# Fitting a helical minibinder to a MerR-family regulator

The target, a MerR-family DNA-binding transcriptional regulator from Gammaproteobacteria, posed a mixed chemical problem. Its site combined oily helical surfaces with polar glutamines and a loop bearing a glutamate, so a binder had to cover hydrocarbon without stranding polar groups.

Target sequence: MLIGELARRTGASPKAIRLYEARKLLPRVPRKGAYRVYGEEHVQQIQVIRQAQVLGFTLTELGSALKADQVEPDWETLLQQLDRKKTAIRNTIRQLEQLELQVDRIGADIRLCLAESANTSQALCEGVARTHMENMPNGHP

Starting 64-residue binder: SRRRRLRTAGYDLLGALFSFLIAIERAIEARLNGGPNVEEAERAVERAERDFERAFERYRRERQ

Computed backbone of the complex, before any changes:
Amino acid sequence: MLIGELARRTGASPKAIRLYEARKLLPRVPRKGAYRVYGEEHVQQIQVIRQAQVLGFTLTELGSALKADQVEPDWETLLQQLDRKKTAIRNTIRQLEQLELQVDRIGADIRLCLAESANTSQALCEGVARTHMENMPNGHP
Amino acid sequence: SRRRRLRTAGYDLLGALFSFLIAIERAIEARLNGGPNVEEAERAVERAERDFERAFERYRRERQ
């Protein structure tokens, strides 16, 4: 198939396909006369590259792992790249866990305030805010 | 050829792995955003997991 059909089948622009080829991410492309003839292996490879880009892999990272002159992906390199992403995800999870604890504390304080003001404390919570403003010294007796 | 079959199986496995990770990411986003698509996204994760398992079995057979 020619580059136009390859682009339609993979969703990649012809410019992107040429970039992948220039970065040596694709299997060797045979020629028939003056034009490149792409096969199913190129469709497969481009789909994998695009999926990896959705996951945030750079073309530089993919160049290290998807060596077009090798039969298989470099699984050791891919696993190392995935492990680095896992570490970054773990750090983000720790940050979100700290934010969740802060939300839990705020929620607990509000519930306590509302439960206490089932008789008095709700008025106190609102009254404390009003008292804070009313005690400002611009209108003091 | 054996070499071609191994190449196809390896890249099929990698594609299935990436599809599985993308599906997981989308299911997490659906849960966090509270959208109506959570059940659909979770079913997509289950399908992607089975596809990954089948691709892994094919790859293992082709490698040895």
């Amino acid at each position: 198939m020619l580059i136009g059909e390859l682009a339609r089948r993979t969703g990649a622009s012809p410019k992107a396909i040429r970039l992948y080829e220039a970065r040596k991410l694709l299997p060797r492309v045979p020629r028939k006369g003056a034009y490149r003839v792409y096969g199913e292996e190129h469709v497969q490879q481009i789909q994998v590259i695009r999926q990896a880009q959705v996951l945030g892999f750079t073309l530089t990272e993919l160049g290290s792992a998807l060596k077009a002159d090798q039969v298989e992906p470099d699984w050791e390199t891919l696993l190392q790249q995935l492990d680095r992403k896992k570490t970054a995800i773990r750090n983000t999870i720790r940050q979100l866990e700290q934010l969740e604890l802060q939300v839990d504390r705020i929620g607990a304080d509000i519930r306590l305030c509302l439960a206490e003001s089932a008789n008095t404390s709700q008025a106190l919570c609102e009254g404390v805010a009003r008292t804070h403003m009313e005690n400002m010294p611009n209108g003091h007796p | 050829s054996r070499r071609r079959r191994l190449r196809t199986a390896g890249y099929d496995l990698l594609g299935a792995l990436f599809s599985f990770l993308i599906a997981i990411e989308r299911a997490i986003e659906a849960r966090l955003n509270g959208g109506p698509n959570v059940e659909e996204a979770e079913r997509a994760v289950e399908r992607a997991e089975r596809d990954f398992e089948r691709a892994f079995e094919r790859y293992r057979r082709e490698r040895q």

Every structure and effect described here came from a computational prediction of the interface, not from measurement. Each mutant was built from, and compared with, the best design so far, called the incumbent. Swaps always refer to the binder.

## Around the target's Leu55

The first mutant was T8L+I22S, both in the binder's first helix. Thr8 had made a backbone hydrogen bond to the target's Gln44, while Ile22 lay against Gln51, Val54 and Leu55. Predicted affinity decreased sharply, and the model could not place the binder reliably. Serine may have left an oily patch uncovered, but either swap could have been responsible.

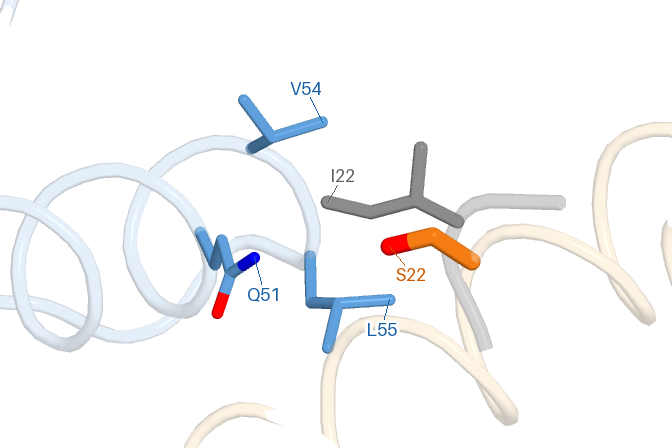
I22S beside the target's Gln51, Val54 and Leu55, with the old side chain gray, the new one orange and target residues blue. Dashes in these pictures mark polar contacts in a single prediction; the discussion ignores those that don't recur across predictions.

I22P changed that same isoleucine alone. By the model, this mutant was far less likely to bind, and it had no dependable pose. Proline lacks a backbone amide hydrogen and probably disturbed the helix.

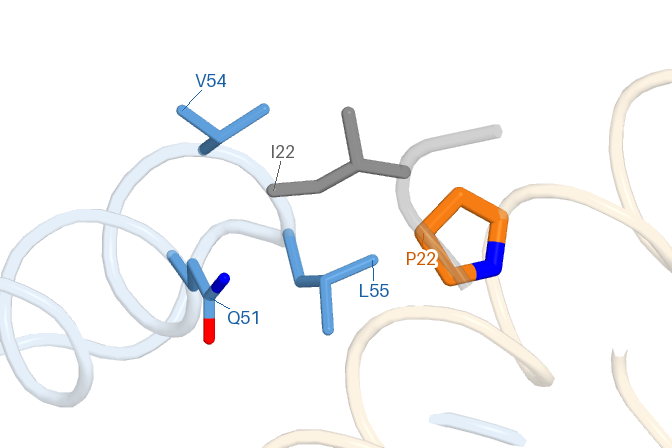
I22P with the target's Gln51, Val54 and Leu55.

L21M altered the neighbouring leucine, which had rested on the target's Leu55. The mutant was predicted to bind more tightly and became the incumbent. Methionine kept Leu55 and also reached Leu82, although the binder's Tyr11 lost touch with Leu66. A longer, flexible chain apparently bridged the two target leucines.

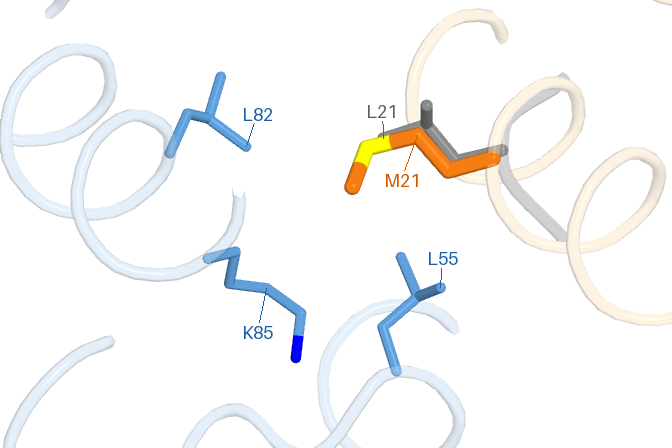
L21M with the target's Leu55, Leu82 and Lys85.

I22T returned to the isoleucine covering the target's Gln51, Val54 and Leu55. Predicted affinity fell steeply. Threonine only grazed Leu55; it branches like isoleucine, but it is smaller and its hydroxyl probably suited this largely nonpolar patch poorly.

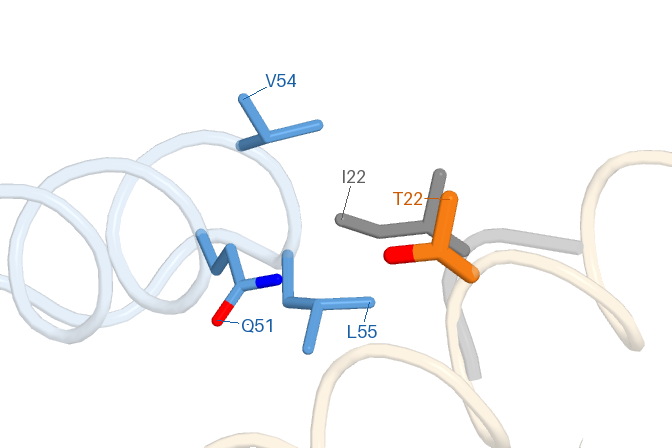
I22T with the target's Gln51, Val54 and Leu55.

L13I+I22L exchanged two residues for their isomers. Leu13 had touched the target's Trp75, and Ile22 the patch around Leu55. The pair was predicted to bind much more weakly, and no trustworthy pose emerged. Both swaps preserved oiliness and volume, suggesting that shape mattered at one position or both.

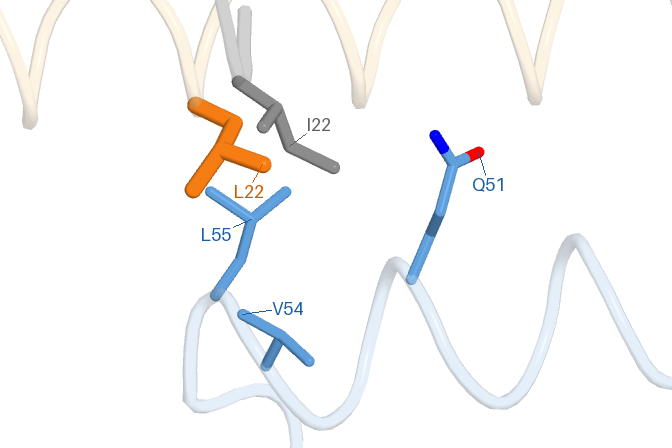
I22L with the target's Gln51, Val54 and Leu55.

## The target's Glu72 loop and nearby helices

R3P+L6Y changed the start of the first helix, where both old residues lay on the target's Val71 and Leu6 also met Glu72. The model made binding far less likely. Neither new residue held a stable contact, while the binder's Tyr11 gained Glu72 and its Leu32 gained Leu96. The helix end seemed to have left the loop, though the swaps could not be judged separately.

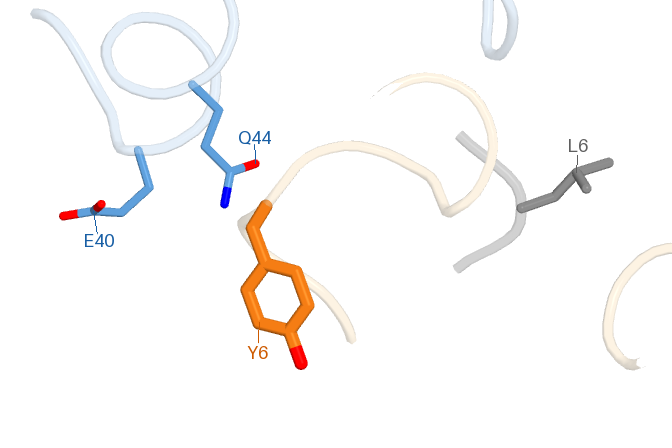
L6Y near the target's Glu40 and Gln44, with the old binder laid onto the new pose.

L13D put a carboxylate in place of the leucine on the target's Trp75. Predicted affinity dropped greatly, leaving the pose uncertain. A short, charged side chain is costly to strip of water and was probably a poor cover for the indole ring.

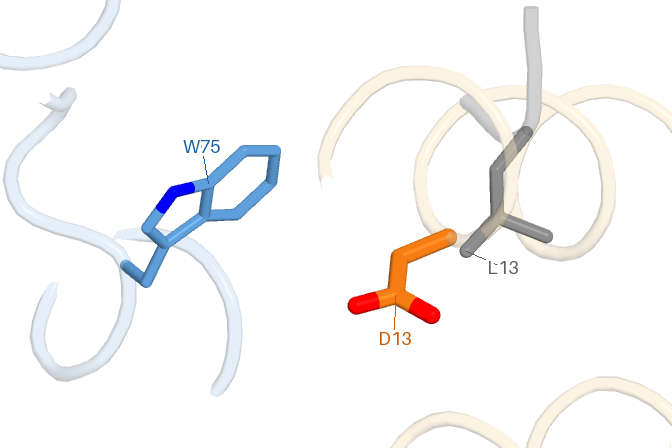
L13D with the target's Trp75.

R63Y, in the second helix, replaced an arginine that formed a salt bridge with the target's Glu72. Much weaker binding was predicted. Tyrosine scarcely reached the glutamate, and new contacts from the binder's Tyr11 to Leu66 and Leu32 to Leu96 did not compensate. Losing the charge pair was the likely cause.

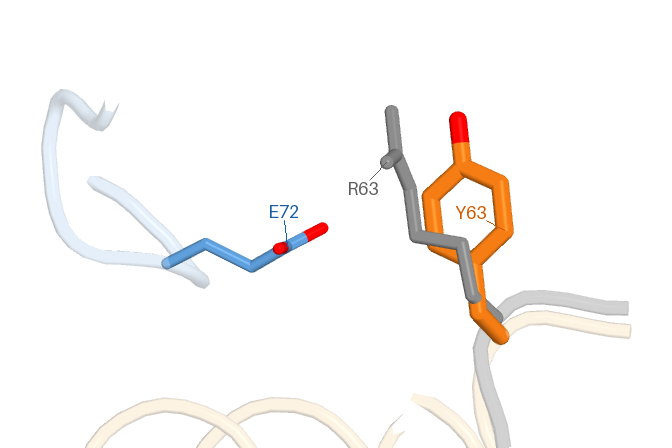
R63Y with the target's Glu72.

L14F enlarged a leucine nestled among the target's Val48, Pro73, Trp75 and Leu78. This mutant was much less likely to bind, by the model, which found no convincing arrangement. The rigid ring may have been too bulky for the pocket.

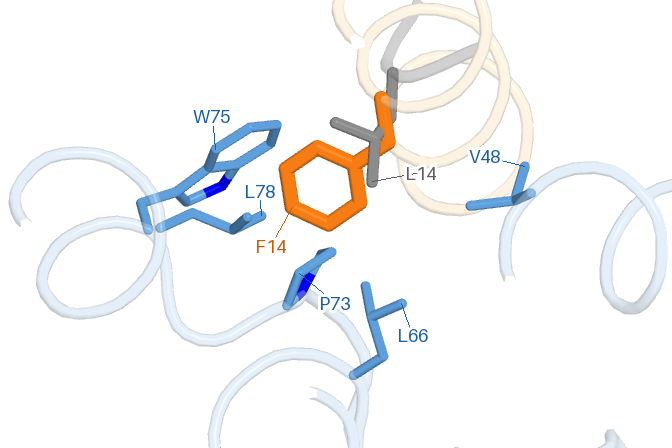
L14F among the target's Val48, Leu66, Pro73, Trp75 and Leu78.

Y11L removed a ring that lay across the target's Gln44, Gln45, Val48 and Pro73. Predicted affinity decreased substantially. Leucine retained only the glutamines, although the binder's Leu14 picked up Leu66 and its Leu32 met Leu96. Tyrosine's reach was probably needed to span helix and loop.

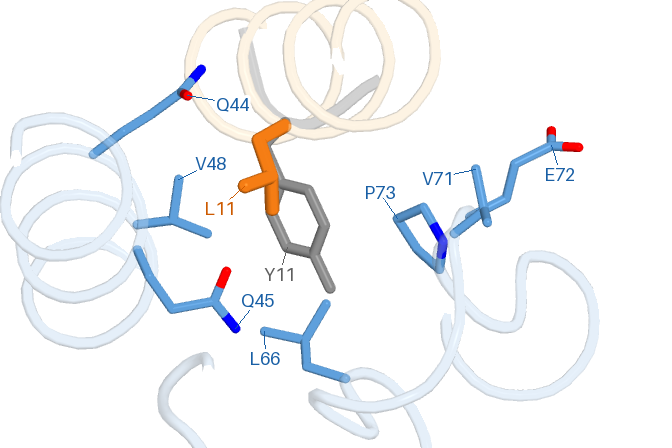
Y11L with target residues including Gln44, Gln45, Val48 and Pro73.

## From the target's Leu82 to Trp75

M21V shortened the methionine lying on the target's Leu55 and Leu82. The mutant was predicted to bind more weakly. Valine touched only Leu55, even as the binder's Leu17 took up Leu82, Glu25 paired with Lys85 and Leu32 met Leu96. Like the original leucine, valine seemed too short to bridge the site.

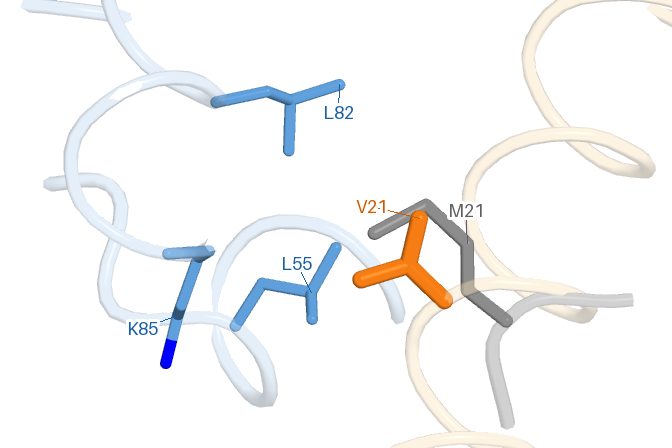
M21V with the target's Leu55, Leu82 and Lys85.

G10A added a methyl group to a first-helix glycine that had merely brushed the target's Pro73 and Trp75. Predicted affinity increased, making this the new incumbent. Alanine settled against Glu72, and farther along the binder, Met21 touched the target's Lys85 while Glu25 formed a salt bridge with it. The methyl may have filled a small gap and steadied the helix, since alanine favors helices more than glycine does.

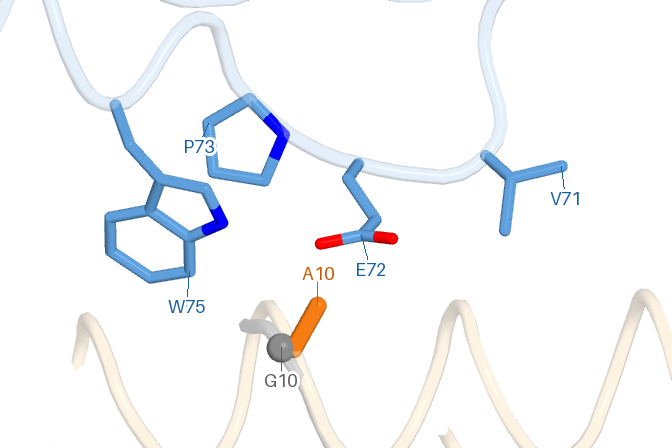
G10A with the target's Val71, Glu72, Pro73 and Trp75.

L14S shrank the leucine enclosed by the target's Val48, Pro73, Trp75 and Leu78. Binding became far less likely, by the model. Serine kept only Trp75. Nearby contacts shifted: the binder's Arg7 traded Gln45 for the Ala68 backbone, Tyr11 reached Leu66 and the Lys67 backbone, and Leu6 lost Glu72. Together with L14F, this suggested a pocket needing nonpolar filling of a particular size.

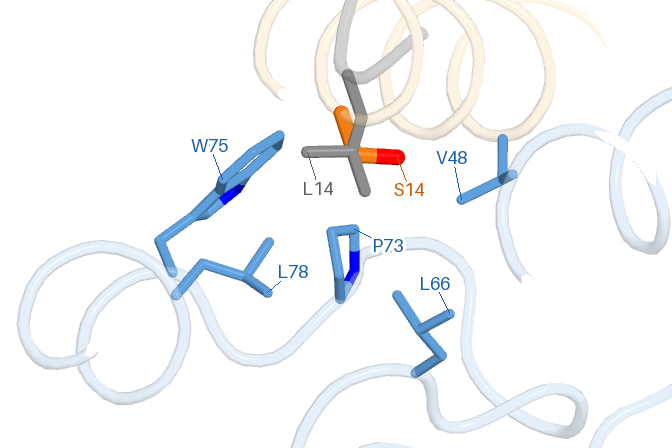
L14S among the target's Val48, Leu66, Pro73, Trp75 and Leu78.

L13F placed a ring where leucine had leaned on the target's Trp75. Predicted affinity was essentially unchanged, so the incumbent stayed. Phenylalanine maintained that contact, while the binder's Met21 and Glu25 lost Lys85. Either leucine or phenylalanine apparently gave the indole adequate nonpolar cover.

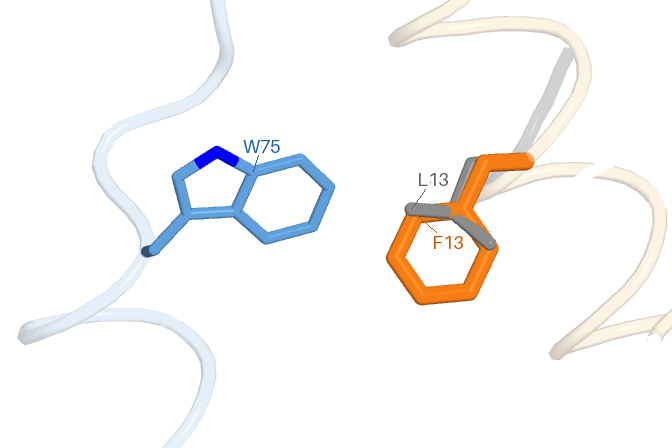
L13F with the target's Trp75.

## The target's glutamine-rich helix and the facing loop

Y11T+R63K changed both binder helices. Tyr11 had by then been touching the target's Gln44, Gln45, Val48, Glu72 and Pro73, and Arg63 was paired with Glu72. The mutant was predicted to bind far more weakly. Lysine preserved the salt bridge, but threonine kept only Gln44; the binder also lost Arg7's hydrogen bond to Gln45 and both contacts with Lys85. Given Y11L, the missing ring was the likelier cause, though R63K was never tested alone.

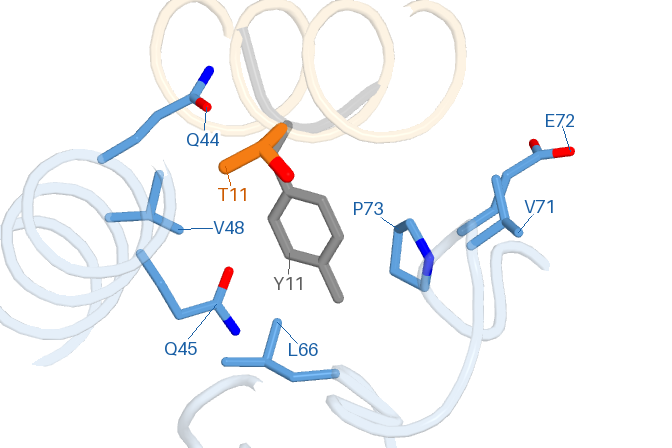
Y11T with target residues including Gln44, Gln45, Val48, Glu72 and Pro73.

G15L+I22V enlarged one first-helix residue and trimmed another. Gly15 had hardly touched the target's Val48 and Gln51, whereas Ile22 covered Gln51, Val54 and Leu55. Tighter binding was predicted, and both swaps entered the incumbent. Leu15 lay against Gln47, Val48 and Gln51, Val22 retained Val54 and Leu55, and the binder's Arg7 gained a hydrogen bond to the Ala68 backbone. Leucine plausibly filled empty space while valine preserved a branched, oily contact, but neither swap was isolated.

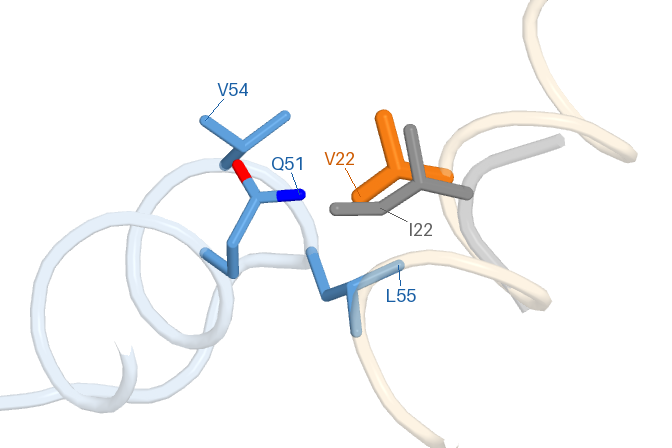
I22V with the target's Gln51, Val54 and Leu55.

L13F+Y59W changed two residues touching the target's Trp75. Tyr59, in the second helix, also lay against Glu72 and hydrogen-bonded to both. The model judged binding about equally likely, and neither swap was kept. Both new rings contacted Trp75, and the binder's Leu32 met Leu96. Trp59 kept only the hydrogen bond to Glu72, so the larger rings seemed to fit without adding anything useful.

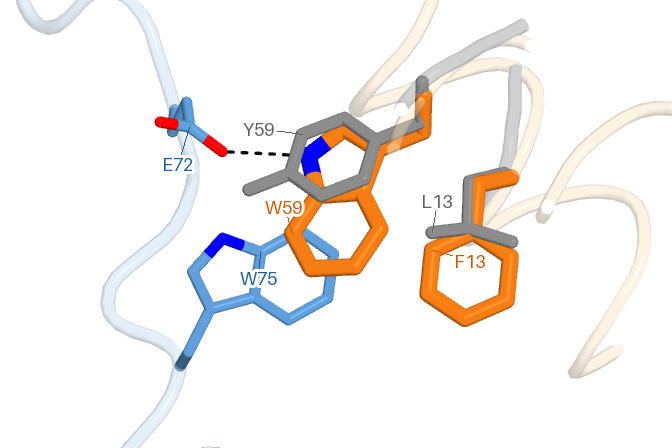
L13F+Y59W with the target's Glu72 and Trp75.

D12S+L14D replaced an aspartate hydrogen-bonded to the target's Gln44 and the leucine surrounded by Val48, Pro73, Trp75 and Leu78. Predicted affinity plunged, and the binder had no reliable placement. Putting a charge in that oily pocket was the probable cause, though D12S may have contributed.

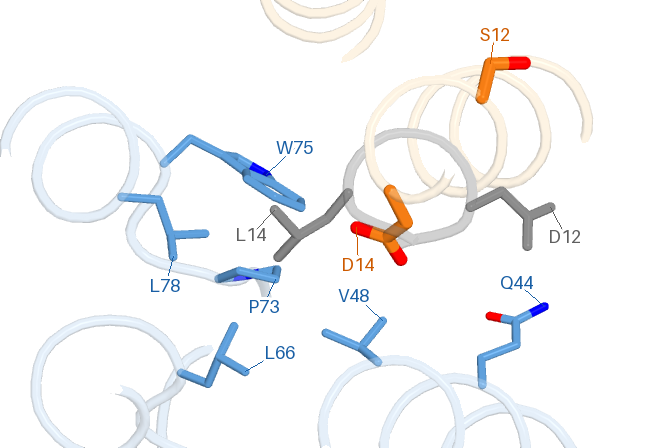
D12S+L14D with the target's Gln44, Val48, Leu66, Pro73, Trp75 and Leu78.

## The interface as a whole

The best design carried G10A+G15L+L21M+I22V. It had a confidently modelled interface and was predicted to bind far more tightly than the starting binder.

Final sequence: SRRRRLRTAAYDLLLALFSFMVAIERAIEARLNGGPNVEEAERAVERAERDFERAFERYRRERQ

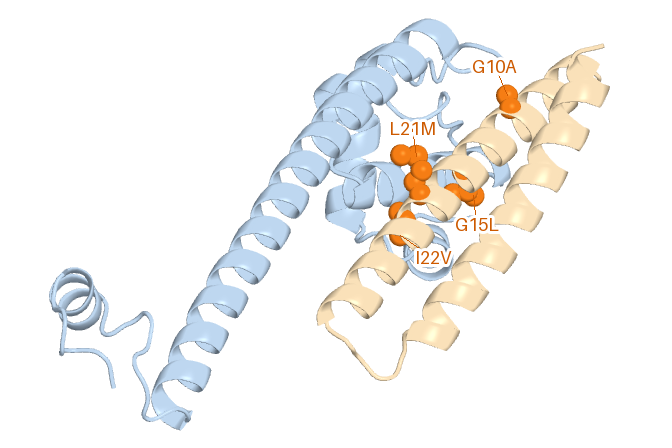
The final complex, with the target pale blue, the binder pale orange and side chains that differ from the start as orange spheres.

The predictions favored a closely fitted nonpolar stripe on the binder's first helix. Position 14 needed leucine's fit among the target's Val48, Pro73, Trp75 and Leu78, and Tyr11's ring spanned helix and loop. Position 13 accepted leucine or phenylalanine against Trp75, and methionine at 21 linked Leu55 to Leu82. Position 22 suited isoleucine or, alongside Leu15, valine. Alanine was preferred to glycine at 10. The binder's Phe18 contacted a broad, mostly oily surface around Leu55 and Phe57, but was never varied.

Around that stripe, the models favored a positive partner for the target's Glu72, supplied by Arg63, and accepted tyrosine or tryptophan at 59. The binder's Arg7, Asp12 and Ser19 provided hydrogen bonds to the target's glutamines, though none was tested alone. The predictions argued against proline or small polar residues at 22, aspartate at 13, a ring or polar group at 14, shorter side chains at 11 and 21, and changing Arg3 and Leu6 together to proline and tyrosine.